Designing a minibinder against an Asticcacaulis CBS domain protein

A lone tyrosine, set in a loop near a phenylalanine and flanked by charged side chains, marks this site on a CBS domain-containing protein from Asticcacaulis. Nothing here is measured: structures and binding outcomes are all computational predictions.

Target sequence: MHVKDIMSADFKFARPQTTLREAAVLMRDGDYGYLPIGDSEKLKGAVTDRDIVIRAVAAGLSADTPVSEIMSESIIYCFEDDDIREAADMMKREQIRRLAVLNDAKRLVGIITLGDIARADEQRLAGEIELQVAQPA

Starting binder: MEGLTPREKRIVELKEERRKMRRKFSDILHDLRQAGASVELINRVDDIQAAIGLKYAEEIKALQ

Predicted starting complex, target first:
């Protein structure tokens, strides 16, 4: 099972000049705490809701500050054709719950979460139980 | 691998080589981050991985 089979391809990313206010609105409305930053060509960074609290609010930065001033420029990501177990291993090693998903040209094509992997595994297990319960005695 | 044509076997080999390459770079990039390497160095290493990945993608496409 590959990352692209279970990732969220319906995602938004923001540009470096997007303000912290706009980023927070996107996170609130999308119900996620992770926002990739880039342009149509390339992923340039990422910001979390925790980054906004720690790096901006705690530092007294205004909500009109561009996300590029506080974003992480060293992005942890996986490829769309990676096995989902490799993505899970990366999340464990890096102690993160979300990964940007890139294609071979390093373009953002999705976001995969620990929840996505857990749901896929639950569906597999539930299917195995149903097959066993359905077997005649 | 049984039942595969030589072309199909080559595609499988290329994909496995790419997977192993990506895993090695993932480990290197992790170690660089832990050592406090600059963003510039990390991005340069990451660009090398991307270039190698594109060569695999082109070779696989040429066999399809």
């Amino acid at each position: 099972m590959h990352v692209k089979d279970i990732m969220s391809a319906d995602f938004k990313f923001a540009r470096p000049q997007t303000t912290l206010r706009e980023a927070a609105v996107l996170m609130r409305d999308g119900d996620y705490g992770y926002l990739p930053i880039g342009d149509s060509e390339k992923l340039k960074g990422a910001v979390t809701d925790r980054d906004i609290v720690i790096r901006a609010v705690a530092a007294g930065l205004s909500a009109d500050t561009p996300v590029s001033e506080i974003m992480s420029e060293s992005i942890i990501y996986c490829f769309e054709d990676d096995d989902i177990r490799e993505a899970a291993d990366m999340m464990k090693r890096e102690q993160i719950r979300r990964l940007a998903v890139l294609n071979d040209a390093k373009r953002l094509v999705g976001i995969i979460t620990l929840g996505d992997i857990a749901r896929a595994d639950e569906q597999r297990l539930a299917g195995e139980i149903e097959l066993q319960v359905a077997q005649p005695a | 691998m049984e039942g595969l044509t030589p072309r199909e076997k080559r595609i499988v080999e290329l994909k496995e080589e790419r997977r192993k390459m990506r895993r090695k770079f993932s480990d290197i990039l992790h170690d660089l981050r832990q050592a406090g390497a600059s963003v510039e160095l990390i991005n340069r290493v990451d660009d090398i991985q991307a270039a190698i990945g594109l060569k695999y993608a082109e070779e696989i496409k040429a066999l399809q």

The 64-residue binder meets the target with two helices. Helix 1 sets arginines against target Asp81, Glu86 and Asp104, and polar side chains against target Arg93 and Glu94. Helix 2 runs past the tyrosine, Tyr77, to the target loop bearing Asp104 and Lys106. All edits are in the binder, and residues numbered above 64 always belong to the target. Each variant is built on the current lead, the best design so far.

1. With serine in place of Arg18, lysine in place of Arg22, valine in place of Ile42 and glutamine in place of Leu54, predicted binding falls far behind the starting design. No reliable pose emerges. Both original arginines form salt bridges with target Asp81 and Asp104, so disturbing these is a plausible cause, though no edit is isolated.

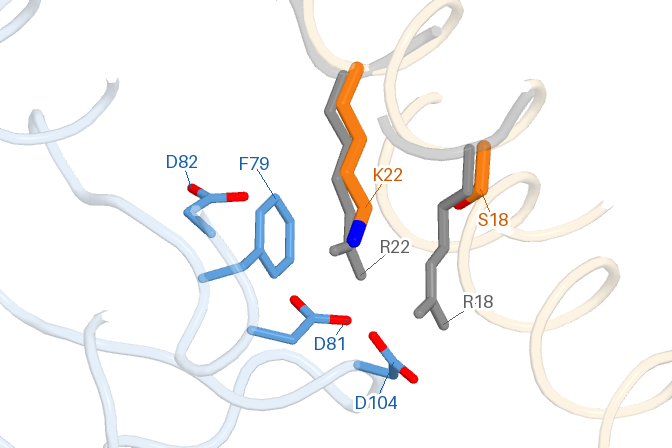
Lysine in place of Arg22 and serine in place of Arg18, overlaid on the earlier pose, with old side chains gray, new ones orange and target Phe79, Asp81, Asp82 and Asp104 blue. Each close-up shows one of several predicted models, with close polar atoms joined by dashes; the text goes by what most predictions agree on, which may be fewer bonds.

2. Isoleucine in place of Gln49 makes for a worse predicted binder. This helix 2 glutamine hydrogen-bonds to target Tyr77 and rests against Phe79. Isoleucine only grazes Phe79, and binder Leu54 loses contact with Asp104. The branched hydrocarbon probably lacks the reach and polar tip that suit this spot.

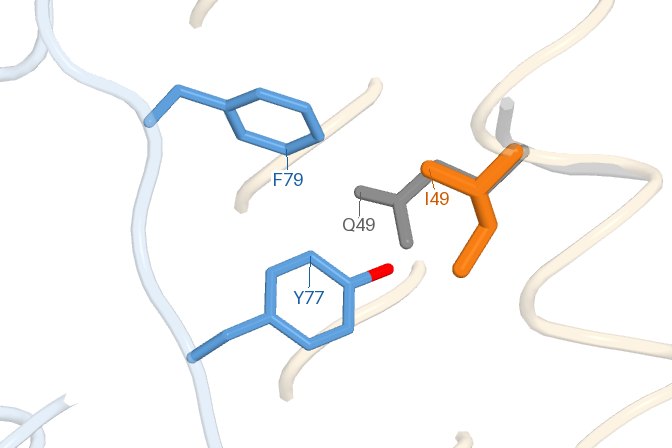
Isoleucine in place of Gln49, beside target Tyr77 and Phe79.

3. Tryptophan in place of Arg22, histidine in place of Val39, phenylalanine in place of Asp46 and lysine in place of Ala50 confer greatly diminished predicted binding. The binder's placement becomes uncertain. The aromatics cannot reproduce the salt bridges of Arg22 and Asp46, and the new lysine may repel target Lys106.

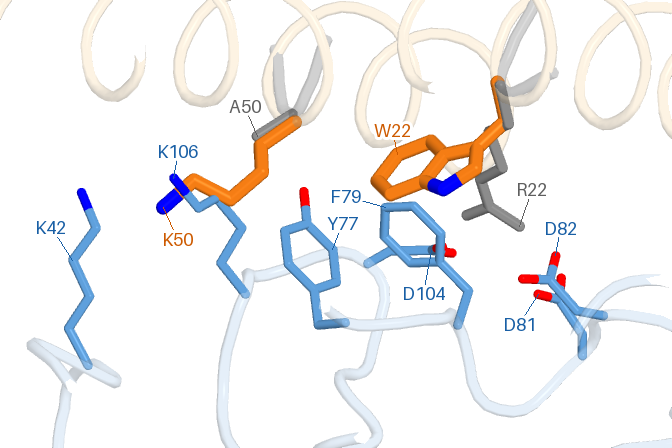
Tryptophan in place of Arg22 and lysine in place of Ala50, overlaid on the earlier pose near target Phe79, Asp81, Asp104 and Lys106.

4. Carrying asparagine in place of Ala57, the binder is predicted to outperform the current lead. Where alanine simply touches target Asp104, the amide hydrogen-bonds to its backbone, plausibly anchoring this end of helix 2. Binder Arg33 gains a salt bridge to Glu94 and Gln49 a hydrogen bond to Lys106, while Asp47 and Leu54 lose their contacts. The edit is carried forward.

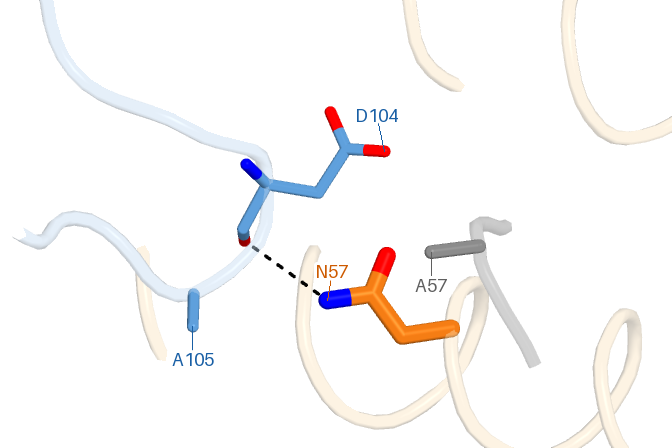
Asparagine in place of Ala57, beside target Asp104 and Ala105.

5. If glutamine is introduced in place of His30, the predicted verdict is severe impairment. This helix 1 histidine lies against target Arg93 and Glu94 and hydrogen-bonds to Glu94. Glutamine touches both but bonds to Arg93 instead. The ring or its bond to Glu94 may matter, though the contacts hardly explain so large a loss.

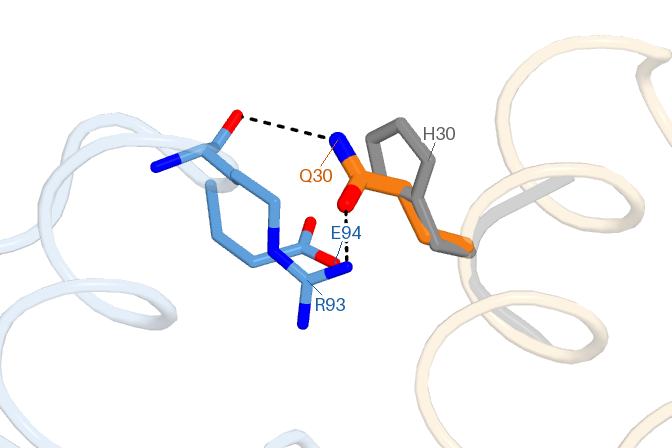
Glutamine in place of His30, beside target Arg93 and Glu94.

6. The variant with glycine in place of Leu29 is expected to bind about as well as the current lead. Leucine only brushes target Tyr77, and glycine makes no lasting contact. Binder Gln49 also loses its hydrogen bond to Tyr77, suggesting that this bond alone is dispensable. The edit is not kept.

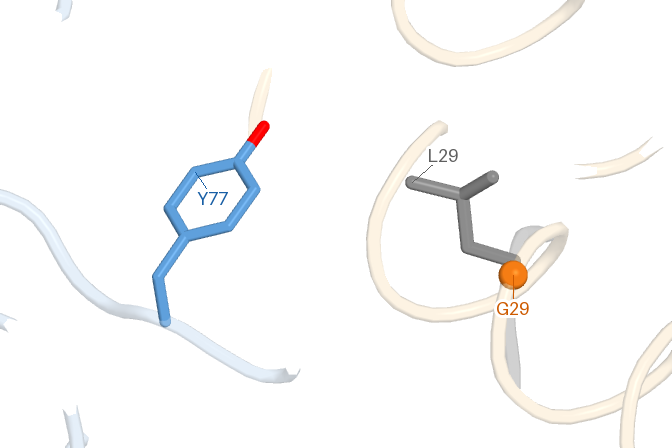
Glycine in place of Leu29, near target Tyr77.

7. With lysine in place of Arg19, valine in place of Ser26 and phenylalanine in place of both Arg33 and Asp46, modelled binding trails the current lead by far. No convincing complex forms. The original residues make polar links to target Glu86, Arg93, Glu94, Tyr77 and Lys106, and the hydrophobic replacements probably leave several of these unsatisfied.

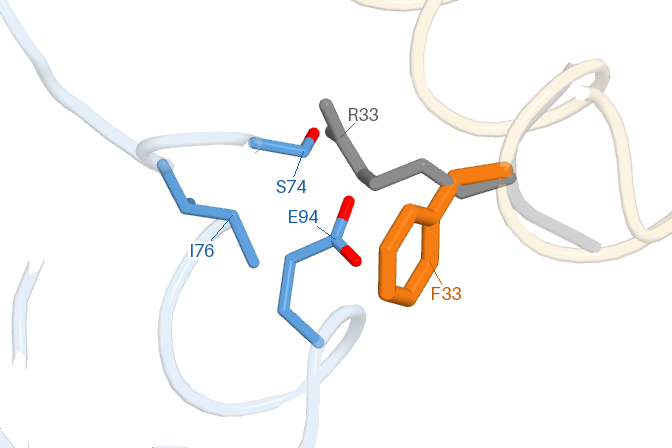
Phenylalanine in place of Arg33, overlaid on the earlier pose near target Ser74, Ile76 and Glu94.

8. Lysine in place of Arg19, glutamate in place of Arg22, isoleucine in place of Leu29 and serine in place of Asp46 make for a far worse predicted binder. Its pose is unresolved. Charge is a likely factor: glutamate would face target Asp104, formerly Arg22's partner, and serine cannot form Asp46's salt bridge with Lys106.

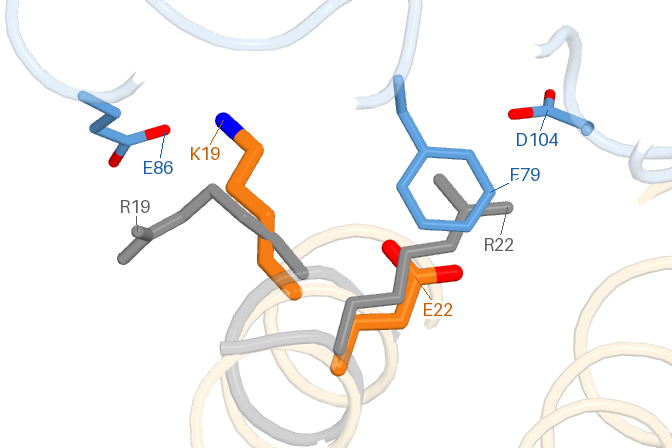
Glutamate in place of Arg22 and lysine in place of Arg19, overlaid on the earlier pose near target Phe79, Glu86 and Asp104.

9. Lysine in place of Arg18, glutamate in place of Asp27 and phenylalanine in place of His30 confer much weaker computed binding. Lys18 pairs with target Asp81 instead of Asp104, and Glu27 fails to keep the salt bridge to Arg93. Phenylalanine preserves histidine's packing but cannot hydrogen-bond to Glu94. That echoes variant 5, although the other edits and shifted helix 2 contacts could contribute.

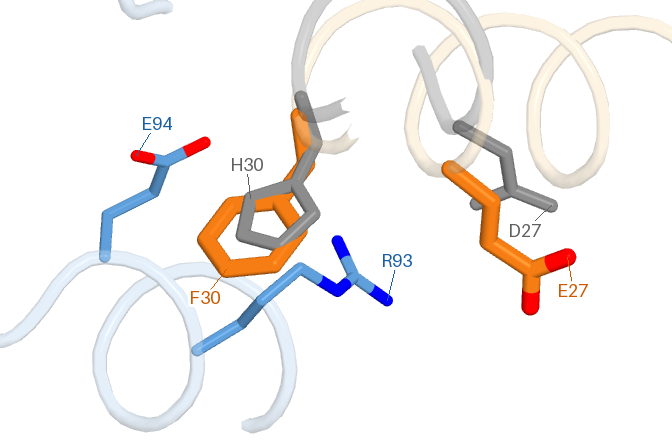
Phenylalanine in place of His30 and glutamate in place of Asp27, beside target Arg93 and Glu94.

10. Carrying lysine in place of both Arg18 and Gln49, and aspartate in place of Asn57, the binder is predicted to underperform the current lead badly. It has no dependable pose. Gln49 and Asn57 hydrogen-bond to target Lys106 and Asp104 respectively, so their replacements may bring like charges together.

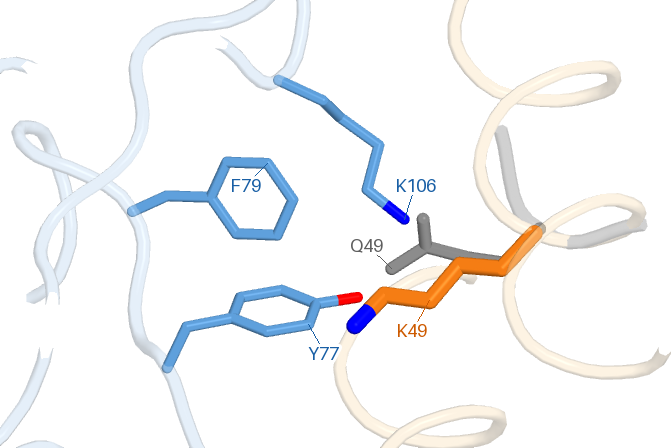
Lysine in place of Gln49, overlaid on the earlier pose near target Tyr77, Phe79 and Lys106.

11. If tryptophan goes in place of both Ser26 and Asp46, glutamine in place of Ala50 and histidine in place of Asn57, the prediction is much poorer binding. The binder cannot be placed reliably. Bulkier side chains may crowd target Arg93, Tyr77 and Lys106, and the charge that Asp46 offers Lys106 is gone.

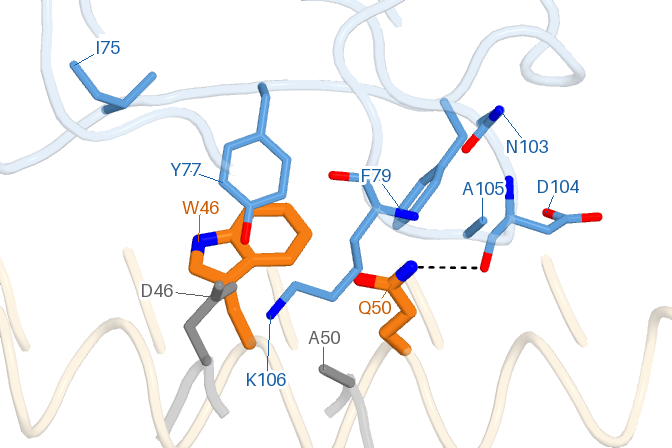
Tryptophan in place of Asp46 and glutamine in place of Ala50, near target Tyr77, Phe79, Asp104 and Lys106.

12. The variant with methionine in place of Ser26, glycine in place of Asp27, lysine in place of Val39 and alanine in place of Asn57 is expected to bind far less tightly. No clear pose emerges. It gives up the polar side chains facing target Arg93 and undoes the edit of variant 4, while glycine may also loosen helix 1.

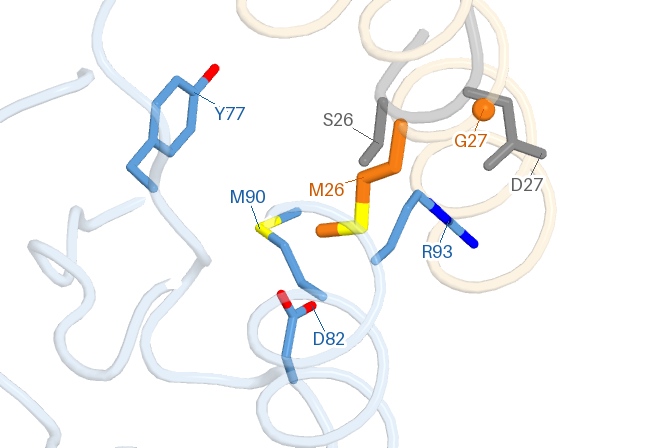
Methionine in place of Ser26 and glycine in place of Asp27, near target Tyr77, Asp82, Met90 and Arg93.

13. With aspartate in place of Glu16, proline in place of Val39 and glycine in place of Gln49, predicted binding lags far behind the current lead. Position 16 stays off the interface, proline scarcely reaches target Glu73, and glycine forfeits the hydrogen bonds to Tyr77 and Lys106. Despite new contacts elsewhere, binder Arg18 and Asn57 lose their bonds to Asp104. Proline and glycine may also destabilize helix 2.

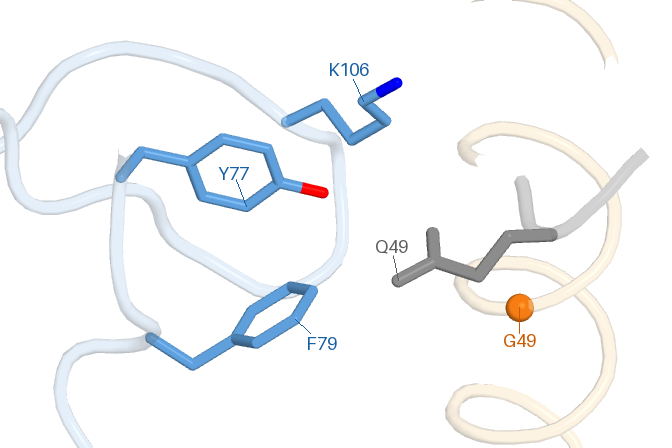
Glycine in place of Gln49, near target Tyr77, Phe79 and Lys106.

14. Glutamine in place of Lys9, glutamate in place of Lys20, arginine in place of Ser26 and lysine in place of Ile52 make for a better predicted binder. Of these, only position 26 touches the target, trading hydrogen bonds with Arg93 for a salt bridge to Asp82 and packing against Met90. Binder Arg22 also gains Asp82, while it and Arg18 release Asp104 and Arg33 releases Glu94. Arginine's long, positive side chain plausibly suits this acidic patch, but it is not tested alone. All four edits are carried forward.

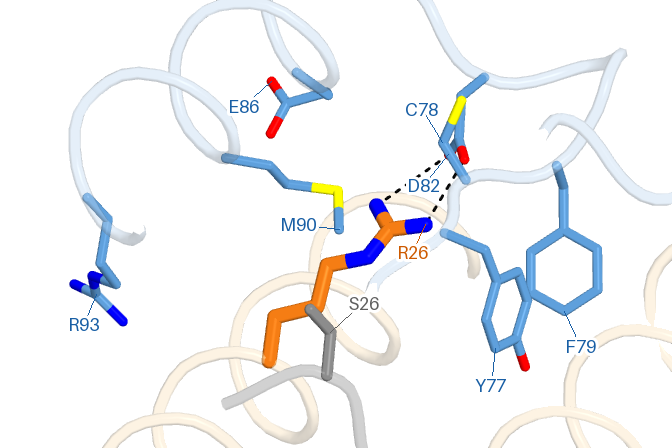
Arginine in place of Ser26, among target Tyr77, Phe79, Asp82, Glu86, Met90 and Arg93.

15. Aspartate in place of Glu16, alanine in place of Asp27 and glutamate in place of Ala51 confer essentially no change in predicted binding. Positions 16 and 51 make no persistent target contact. Alanine gives up the salt bridge to target Arg93, which appears expendable here. The current lead stands.

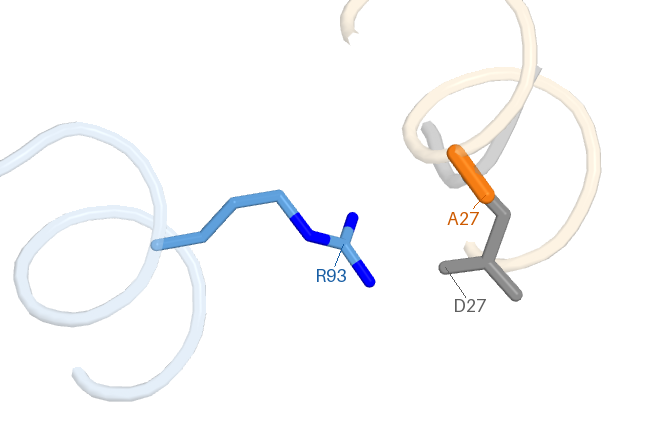
Alanine in place of Asp27, beside target Arg93.

16. Carrying alanine in place of both Val12 and Asp27, and aspartate in place of Glu16, the binder is predicted to outperform the current lead. Ala27 again just skims target Arg93, and positions 12 and 16 lie off the interface. Only positions 12 and 51 differ from variant 15, so the contacts do not explain the gain. All three edits are carried forward.

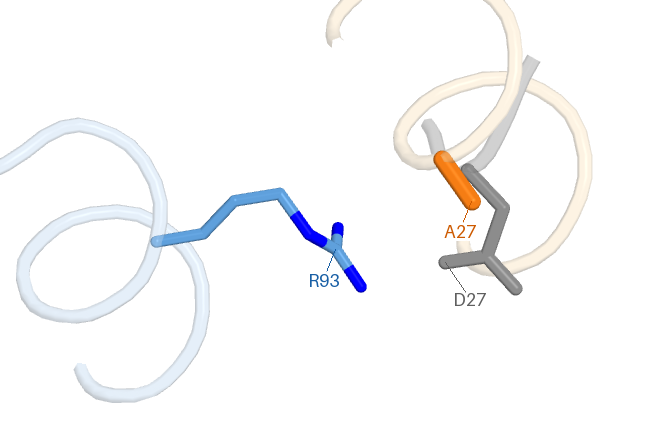
Alanine in place of Asp27, with target Arg93 alongside.

17. If lysine is introduced in place of Glu2, the predicted verdict is little or no change. Neither side chain engages the target from this binder loop, which probably explains why the charge reversal is tolerated. The edit is not kept.

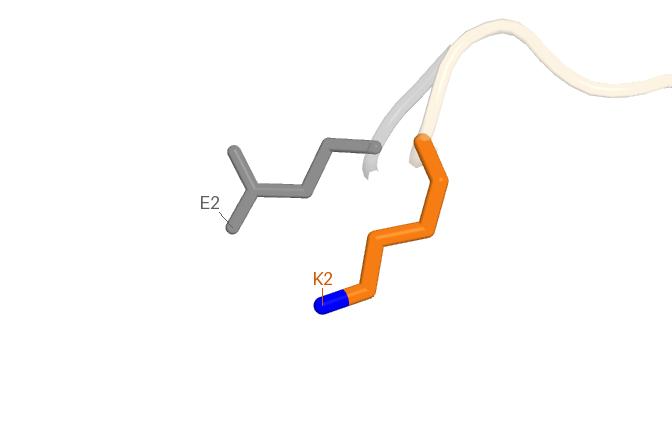
Lysine in place of Glu2, with no target residue close enough to draw.

The best design overall is variant 16: MEGLTPREQRIAELKDERREMRRKFRAILHDLRQAGASVELINRVDDIQAAKGLKYNEEIKALQ

It combines the edits of variants 4, 14 and 16. Its interface is modelled with confidence, and it is predicted to bind far better than the starting design.

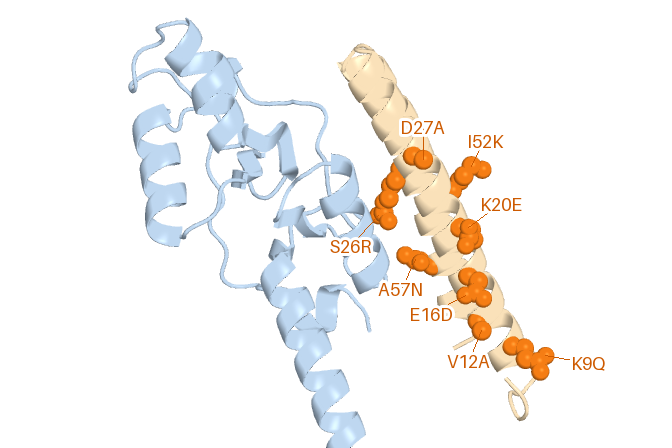
The final complex, with the target pale blue, the binder pale orange and side chains that differ from the start as orange spheres.

On helix 1, the predictions favor arginines at 18, 22 and 26, which between them pair with target Asp81 and Asp82 and cover Phe79 and Met90. Histidine is preferred at 30, where it lies against Arg93 and hydrogen-bonds to Glu94. Binder Arg19 meets Glu86 and Arg33 meets Ile76 and Glu94, whereas alanine suffices at 27.

On helix 2, they favor aspartate at 46 for target Tyr77 and Lys106, small alanine at 50, and asparagine at 57, which finally bonds to Asp81 and Asp104. Glutamine is the best residue tried at 49, although it has no steady contact in the final model.

Single edits support the choices at 30, 49 and 57, while the rest are inferred from contacts and combined edits. The predictions disfavor replacing His30, swapping salt-bridging residues for aromatics, placing like charges opposite target Asp104 or Lys106, and putting proline or glycine on the contact face of helix 2.